Mutations in a minibinder against an archaeal DUF309 protein

The target was a DUF309 domain-containing protein from Archaea, possibly a single domain of it. Its site was mostly helical and mixed charged and polar side chains with hydrophobic ones.

Target sequence: MAPLGMSDDELWRAALRHHNACDYHEAHELFEDLWLELGNRADKDIVQALAQADALAVHLETGNLRAAQRLMRQLPQLAAALPDAWRGAELRPLREWVGTVGATIPPQGDVPPAERRPPPSIGERSG

The starting minibinder, 74 residues long: RERRRRELREERAQRLFEAFMRRLQRIMRLLAEVARSAGDGEDAEAETRSIMNMMQNYIEIFEALMRRLRRQLR

Co-folded model of the target and the binder:
């Protein structure tokens, strides 16, 4: 067995910390690491949506509209399927952010979103 | 002194590239494991497609970061 690396919970918590610190590239990397470790499709789909949301944040920040448009082929569907909460975190604000930002990204062309707001923090549920 | 700062930034870019290559190798290993264990055509095909999509997204993120880093090196 490969004893190296972080546990699923450690990866999850680290990804949230970086996302909430607006380190979207690092958060994306950590969510992908978690995706590789998870064993079931439903959990993988949730984590894939989170990784792609942070990827979208990177592309909006760097002005890579073409890459953002490619993400929007899959991300809205993945994000719409996000539960309200998962692993102790509230995911509804992120789901809503993807829907709102997605409405401003045309499927092709050079017109950037009218407002570029970063994704919301992912808050913990109390109790 | 300016040469030394440029060298440090290039070393940072090299570290990012090496991390990218390690992650890509991990993804390729996972893809090979799916192909090796695939007895049912449909489930294996769906999993392969998902892995390929994740790899494409990772490549696009890496390209965006390298573009930003090159701009900072100017």
């Amino acid at each position: 067995m490969a004893p190296l690396g972080m546990s699923d919970d450690e990866l999850w918590r680290a990804a949230l910390r970086h996302h909430n610190a607006c380190d979207y590239h690092e958060a994306h990397e950590l969510f992908e690491d978690l995706w590789l470790e998870l064993g079931n499709r439903a959990d993988k789909d949730i984590v894939q949506a989170l990784a792609q949301a942070d990827a979208l944040a990177v592309h909006l920040e760097t002005g890579n509209l073409r890459a953002a448009q490619r993400l929007m082929r899959q991300l809205p569907q993945l994000a719409a399927a996000l539960p309200d909460a998962w692993r102790g975190a509230e995911l509804r604000p992120l789901r809503e952010w993807v829907g709102t930002v997605g409405a401003t990204i045309p499927p092709q062309g050079d017109v950037p979103p009218a407002e570029r707001r970063p994704p919301p923090s992912i808050g913990e549920r109390s109790g | 002194r300016e040469r030394r700062r440029r060298e440090l930034r290039e070393e940072r870019a090299q570290r990012l590239f090496e991390a990218f290559m390690r992650r890509l190798q991990r993804i390729m290993r996972l893809l090979a494991e799916v192909a090796r264990s695939a007895g049912d055509g449909e489930d294996a095909e769906a999993e392969t497609r998902s892995i390929m999509n994740m790899m494409q997204n990772y490549i696009e993120i890496f390209e965006a970061l390298m573009r930003r880093l090159r701009r900072q090196l100017r």

All structures were predicted, and every verdict on binding came from computed assessments of their interfaces rather than from measurements.

The short version for p.Arg74Val, in round 1, was likely no change in binding. The mutation removed a positive charge from the loop at the binder's C-terminus. Neither version could be placed reliably on the target, so there were no contacts to compare, and the starting design was kept.

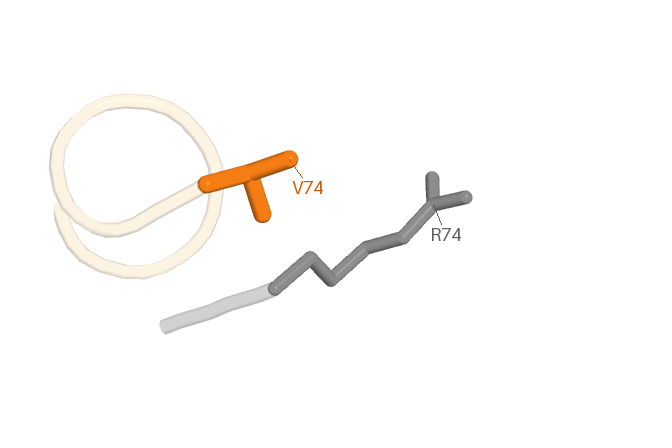
Close-up of p.Arg74Val with the old binder laid onto the new pose, the old side chain gray and the new one orange; target residues, blue in close-ups, were too distant to draw. Throughout, dashed lines are the polar contacts of just the one model drawn; the text follows the consensus of the predictions, so the two can differ.

Round 2 altered the binder by p.Ile61Tyr, and its predicted grip loosened. A larger, aromatic side chain replaced a branched aliphatic one in helix 2. With the binding pose uncertain before and after, no contact could account for the decline.

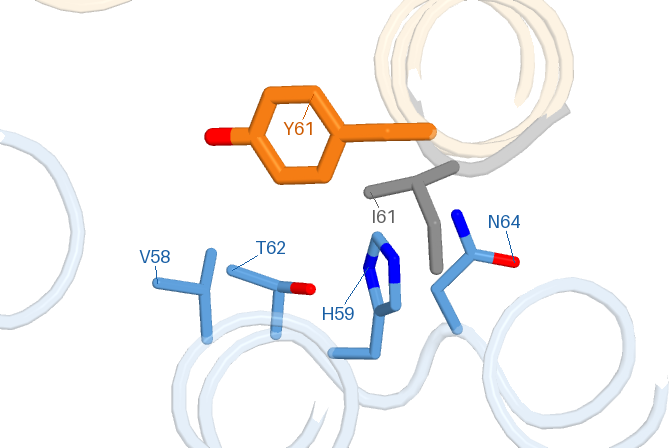
The p.Ile61Tyr mutation near target Val58, His59, Thr62 and Asn64, with the old binder laid onto the new pose.

What p.Ile61Asn did in round 3 was weaken predicted binding. The same position had now been made polar, but the pose was again too uncertain to supply a reason. The starting design remained the best design so far.

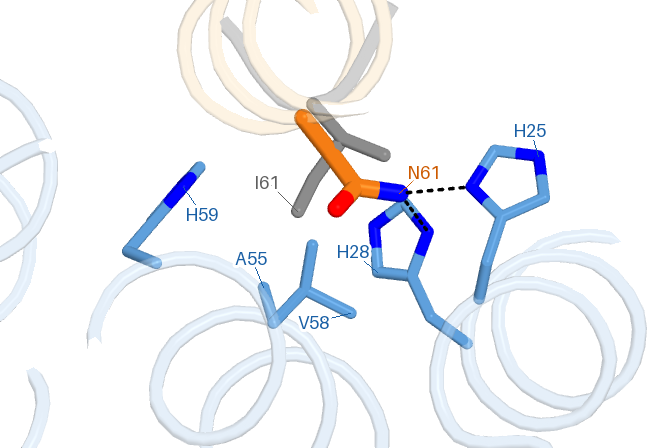
The p.Ile61Asn mutation with target His25, His28, Ala55, Val58 and His59.

For p.Asn57Val in round 4, the short version was likely far better binding. The binder now took a well-defined pose, with Val57 in helix 2 resting against target Gln52 and Leu71. A small hydrophobic side chain is cheaper to bury than an amide, which probably suited the surface beside that leucine. The mutation was carried forward.

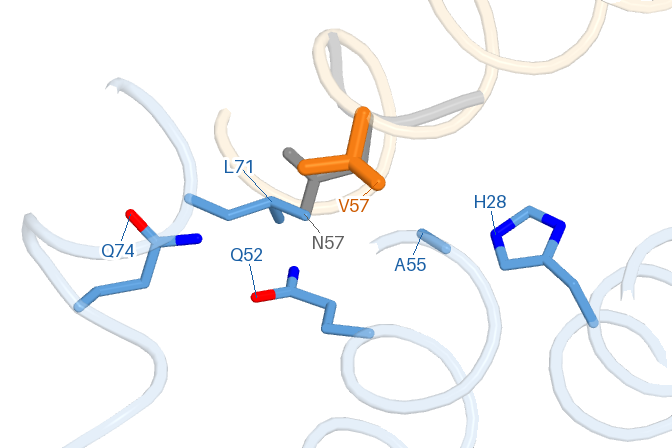
The p.Asn57Val mutation with target His28, Gln52, Ala55, Leu71 and Gln74.

Round 5 changed the binder by p.Ile27Met + p.Leu65Ile, and its modelled grip tightened greatly. Binder position 27, in helix 1, only grazed target Glu32, Trp35 and Leu36 with either side chain, while position 65, in helix 2, stayed against target His25. Elsewhere, binder Arg68 gained contact with target Thr62, and binder Ile61 lost contact with His25. These small shifts did not explain so large a gain, and neither mutation could be credited alone. Both were kept.

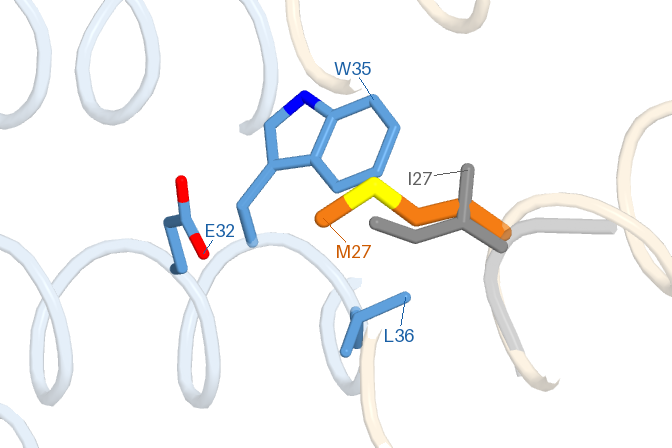
The p.Ile27Met mutation with target Glu32, Trp35 and Leu36.

What p.Asn53Gln did in round 6 was leave predicted binding about as it was. Binder Asn53, in helix 2, had hydrogen-bonded to target Gln48, Gln52 and Gln74. The longer amide still lay against Gln74 but bonded only to Gln48, suggesting that part of this network was dispensable. Asn53 stayed.

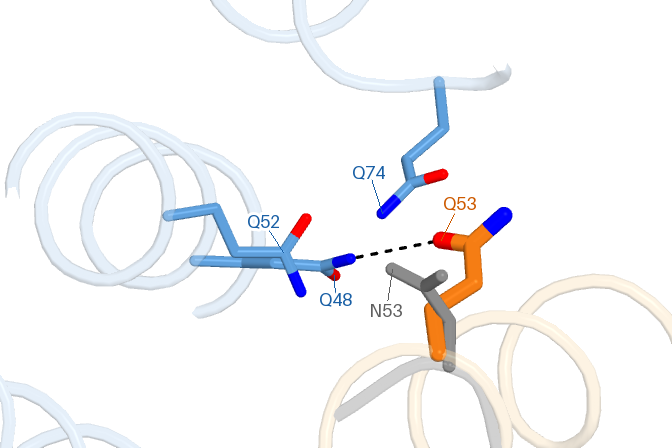
The p.Asn53Gln mutation with target Gln48, Gln52 and Gln74.

Round 7 tried p.Val57Ile, which in short meant likely far worse binding. Isoleucine met target Gln52 and Leu71 as valine had. However, binder Asn53 lost its hydrogen bonds to target Gln48 and Gln52, and binder Arg68 came away from target Thr62. The extra carbon may have overfilled a tight space and displaced helix 2, so keeping the same neighbours need not mean keeping the same fit.

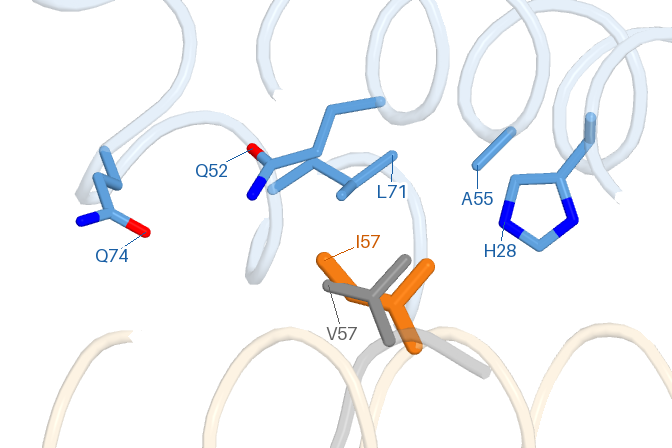
The p.Val57Ile mutation with target His28, Gln52, Ala55, Leu71 and Gln74.

In round 8 the binder received p.Glu60Trp, and its predicted hold slackened. Glu60, in helix 2, had lain against target Arg70 and formed a salt bridge with it. Tryptophan touched both Arg70 and target Ala67 but offered no charge, and binder Arg23 lost contact with target Leu36. The added bulk apparently could not compensate for the charge pair.

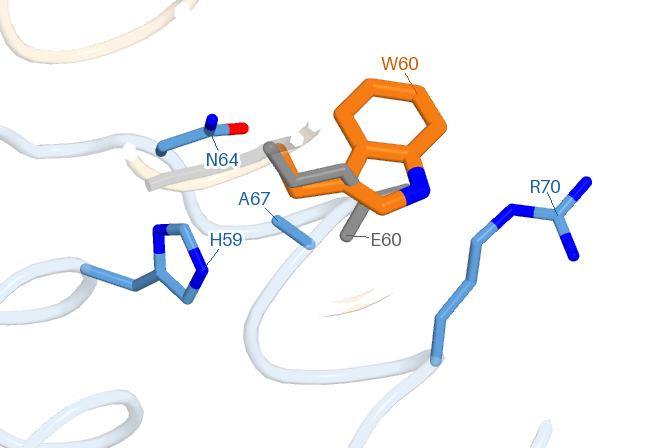
The p.Glu60Trp mutation with target His59, Asn64, Ala67 and Arg70.

The effect of p.Asn53Thr in round 9 was to weaken computed binding. Threonine stayed against target Gln74 but made none of asparagine's hydrogen bonds to the target glutamines. Since glutamine had been tolerated here, the position seemed to favor an amide that could reach at least part of that cluster.

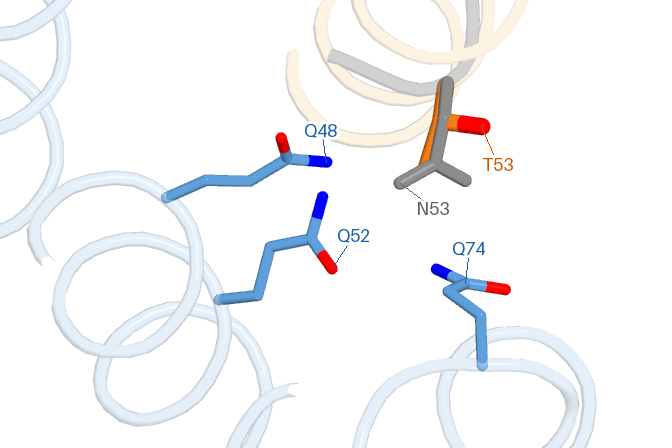
The p.Asn53Thr mutation with target Gln48, Gln52 and Gln74.

The short version for p.Tyr58Ser, in round 10, was likely better binding. The tyrosine in binder helix 2 had leaned on target His28 and Glu32, whereas serine hydrogen-bonded to Glu32. In helix 1, binder Arg23 and Met27 both gained contact with Glu32, and Arg23 formed a salt bridge with it. Removing the ring plausibly let both helices close around that glutamate. This became the best design so far.

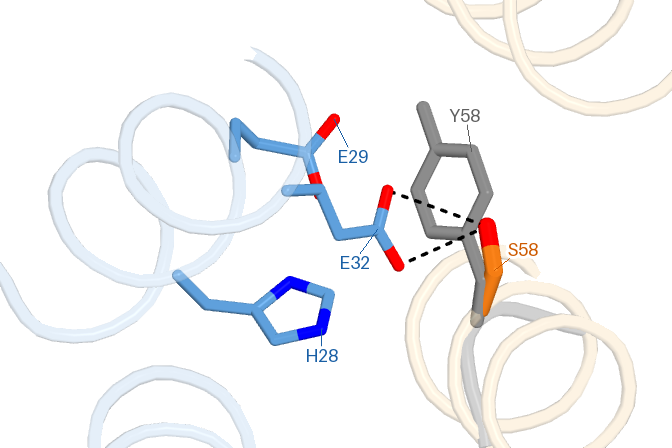
The p.Tyr58Ser mutation with target His28, Glu29 and Glu32.

Round 11 altered the binder by p.Asp43Glu, and its expected grip stayed much the same. Either acid at this helix 2 position only brushed target Arg41, so the longer reach produced no steady charge pair. Asp43 was retained.

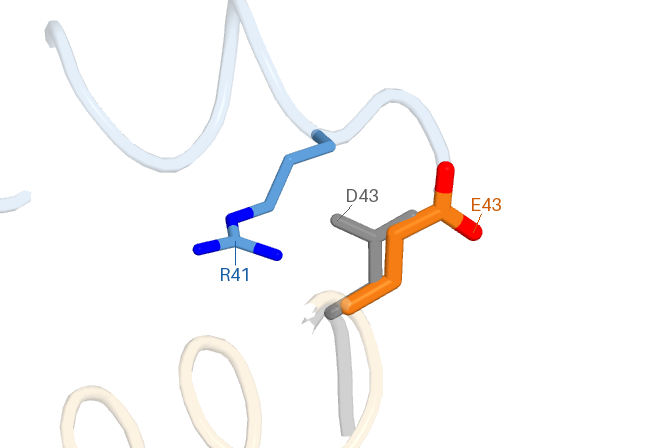
The p.Asp43Glu mutation with target Arg41.

What p.Glu60Asp did in round 12 was leave modelled binding roughly level. Aspartate preserved the salt bridge with target Arg70 and touched target Ala67. Binder Arg26 also gained a hydrogen bond to the backbone of target Leu36, and binder Gln56 met Arg70. Set beside the tryptophan result, this suggested that charge mattered more than length. Glu60 stayed.

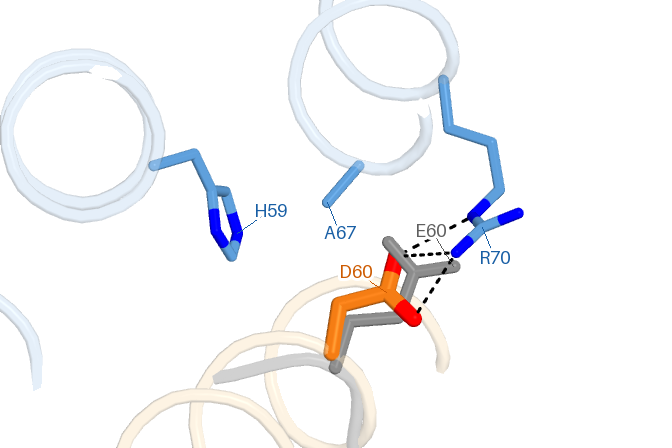
The p.Glu60Asp mutation with target His59, Ala67 and Arg70.

Round 13 brought p.Ala19Gly and, in brief, likely no change in binding. Ala19, in binder helix 1, had touched target Met1, while glycine made no lasting contact. Binder Arg22 took over the salt bridge to target Asp33 from binder Arg23, which now simply lay against it. The alanine's contact seemed to contribute little, and the mutation was not adopted.

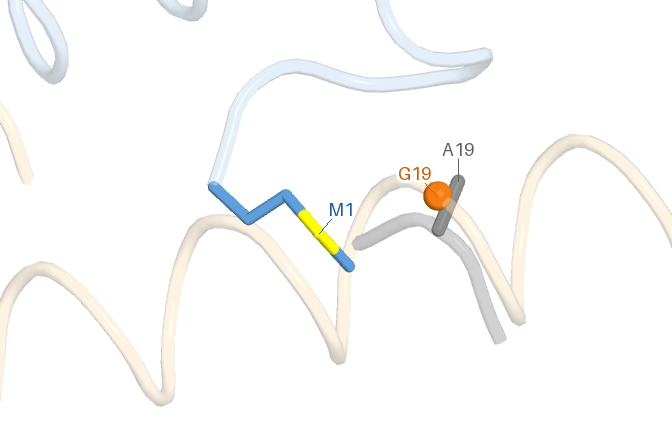
The p.Ala19Gly mutation with target Met1.

In round 14 the binder took p.Ile51Leu + p.Asn53Lys, and its computed grip loosened. In helix 2, Leu51 met target Trp35 as isoleucine had, while Lys53 lay against target Gln52 and Gln74 without asparagine's hydrogen bonds. Trp35 lost contact with binder Met27 and Leu30 and gained binder Ser50. Met27 instead met target Leu36, and binder Glu47 formed a salt bridge with target Lys44. The missing hydrogen bonds echoed the threonine result, but either mutation could have caused the decline.

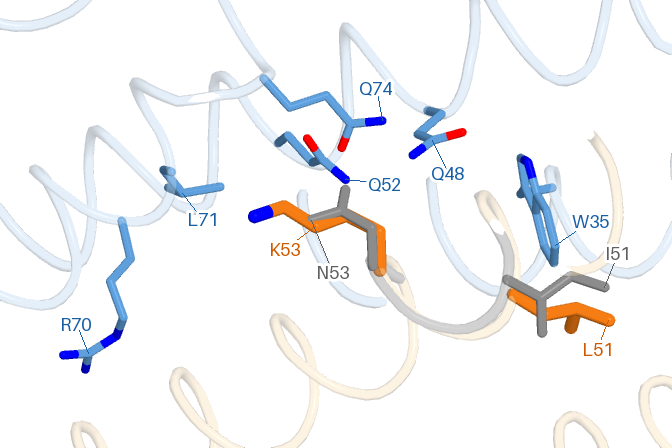
The p.Ile51Leu + p.Asn53Lys mutations with target Trp35, Gln48, Gln52, Arg70, Leu71 and Gln74.

The effect of p.Ala19Arg in round 15 was to leave predicted binding about where it stood. Arginine traded alanine's contact with target Met1 for salt bridges to target Glu26 and Glu29, also lying against the latter. Exposed charge pairs compete with water and often add little, which may explain why this position tolerated both arginine and glycine without benefit. Ala19 remained.

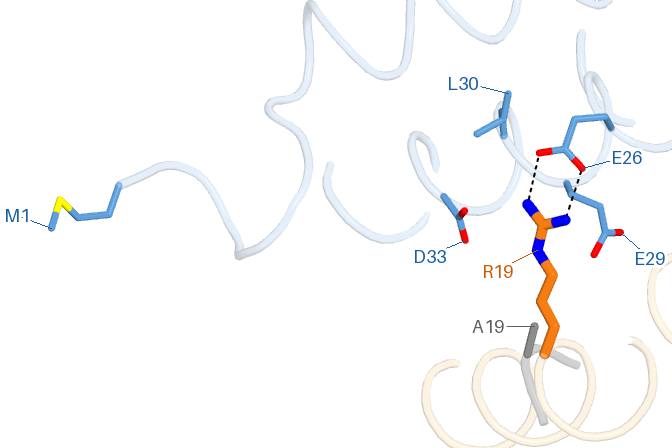
The p.Ala19Arg mutation with target Met1, Glu26, Glu29, Leu30 and Asp33.

For p.Arg23Tyr + p.Ile61Asn in round 16, the short version was likely far worse binding. Tyr23 still touched target Glu32 and Leu36 but lost arginine's contact with target Met1 and its salt bridges to Glu29, Glu32 and Asp33. Binder Ile61 had nestled among target His28, Ala55, Val58 and His59; asparagine kept only His28 and Val58, adding a hydrogen bond to the histidine. Binder Met27 shifted from Glu32 to Leu36, and binder Ile51 left target Trp35. A new salt bridge from binder Glu47 to target Arg41 and a contact from binder Glu60 to target Ala67 did not compensate. Lost charge pairing and lost hydrophobic burial were both plausible causes, and the round could not separate them.

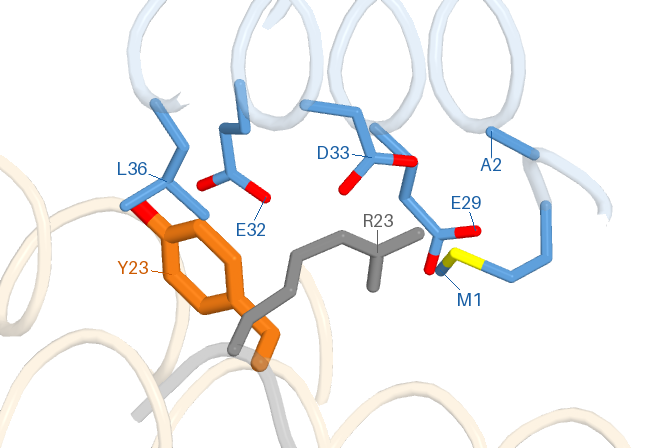
The p.Arg23Tyr mutation with target Met1, Ala2, Glu29, Glu32, Asp33 and Leu36.

The best design overall came from round 10 and carried p.Ile27Met + p.Asn57Val + p.Tyr58Ser + p.Leu65Ile. It was predicted to bind far better than the start, with a confidently modelled interface.

Final sequence: RERRRRELREERAQRLFEAFMRRLQRMMRLLAEVARSAGDGEDAEAETRSIMNMMQVSIEIFEAIMRRLRRQLR

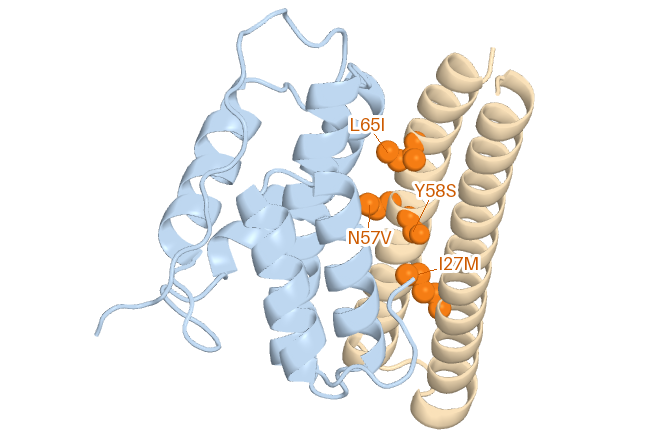
The whole final complex, with the target pale blue, the binder pale orange and the side chains that differ from the start as orange spheres.

Taken together, the predictions favored a binder whose helix 2 placed a compact hydrophobic valine at position 57 against target Gln52 and Leu71, an amide at 53 among the target glutamines, a small hydrogen-bonding serine at 58 beside target Glu32, and an acid at 60 opposite target Arg70. Binder Met27 and Ile65 were favored as a pair. Binder Arg23 on the target's acidic patch and hydrophobic Ile61 near target Val58 also appeared important, although in the settled pose they were only replaced together. Binder Met27, Leu30, Ile51 and Met54 supplied hydrophobic cover for target Trp35.

The predictions were indifferent to the changes tried at binder positions 19 and 43. They disfavored extra bulk at 57, tyrosine at 58, tryptophan in place of the acid at 60, tyrosine or asparagine at 61, and side chains at 53 that abandoned the hydrogen bonds to the target glutamines.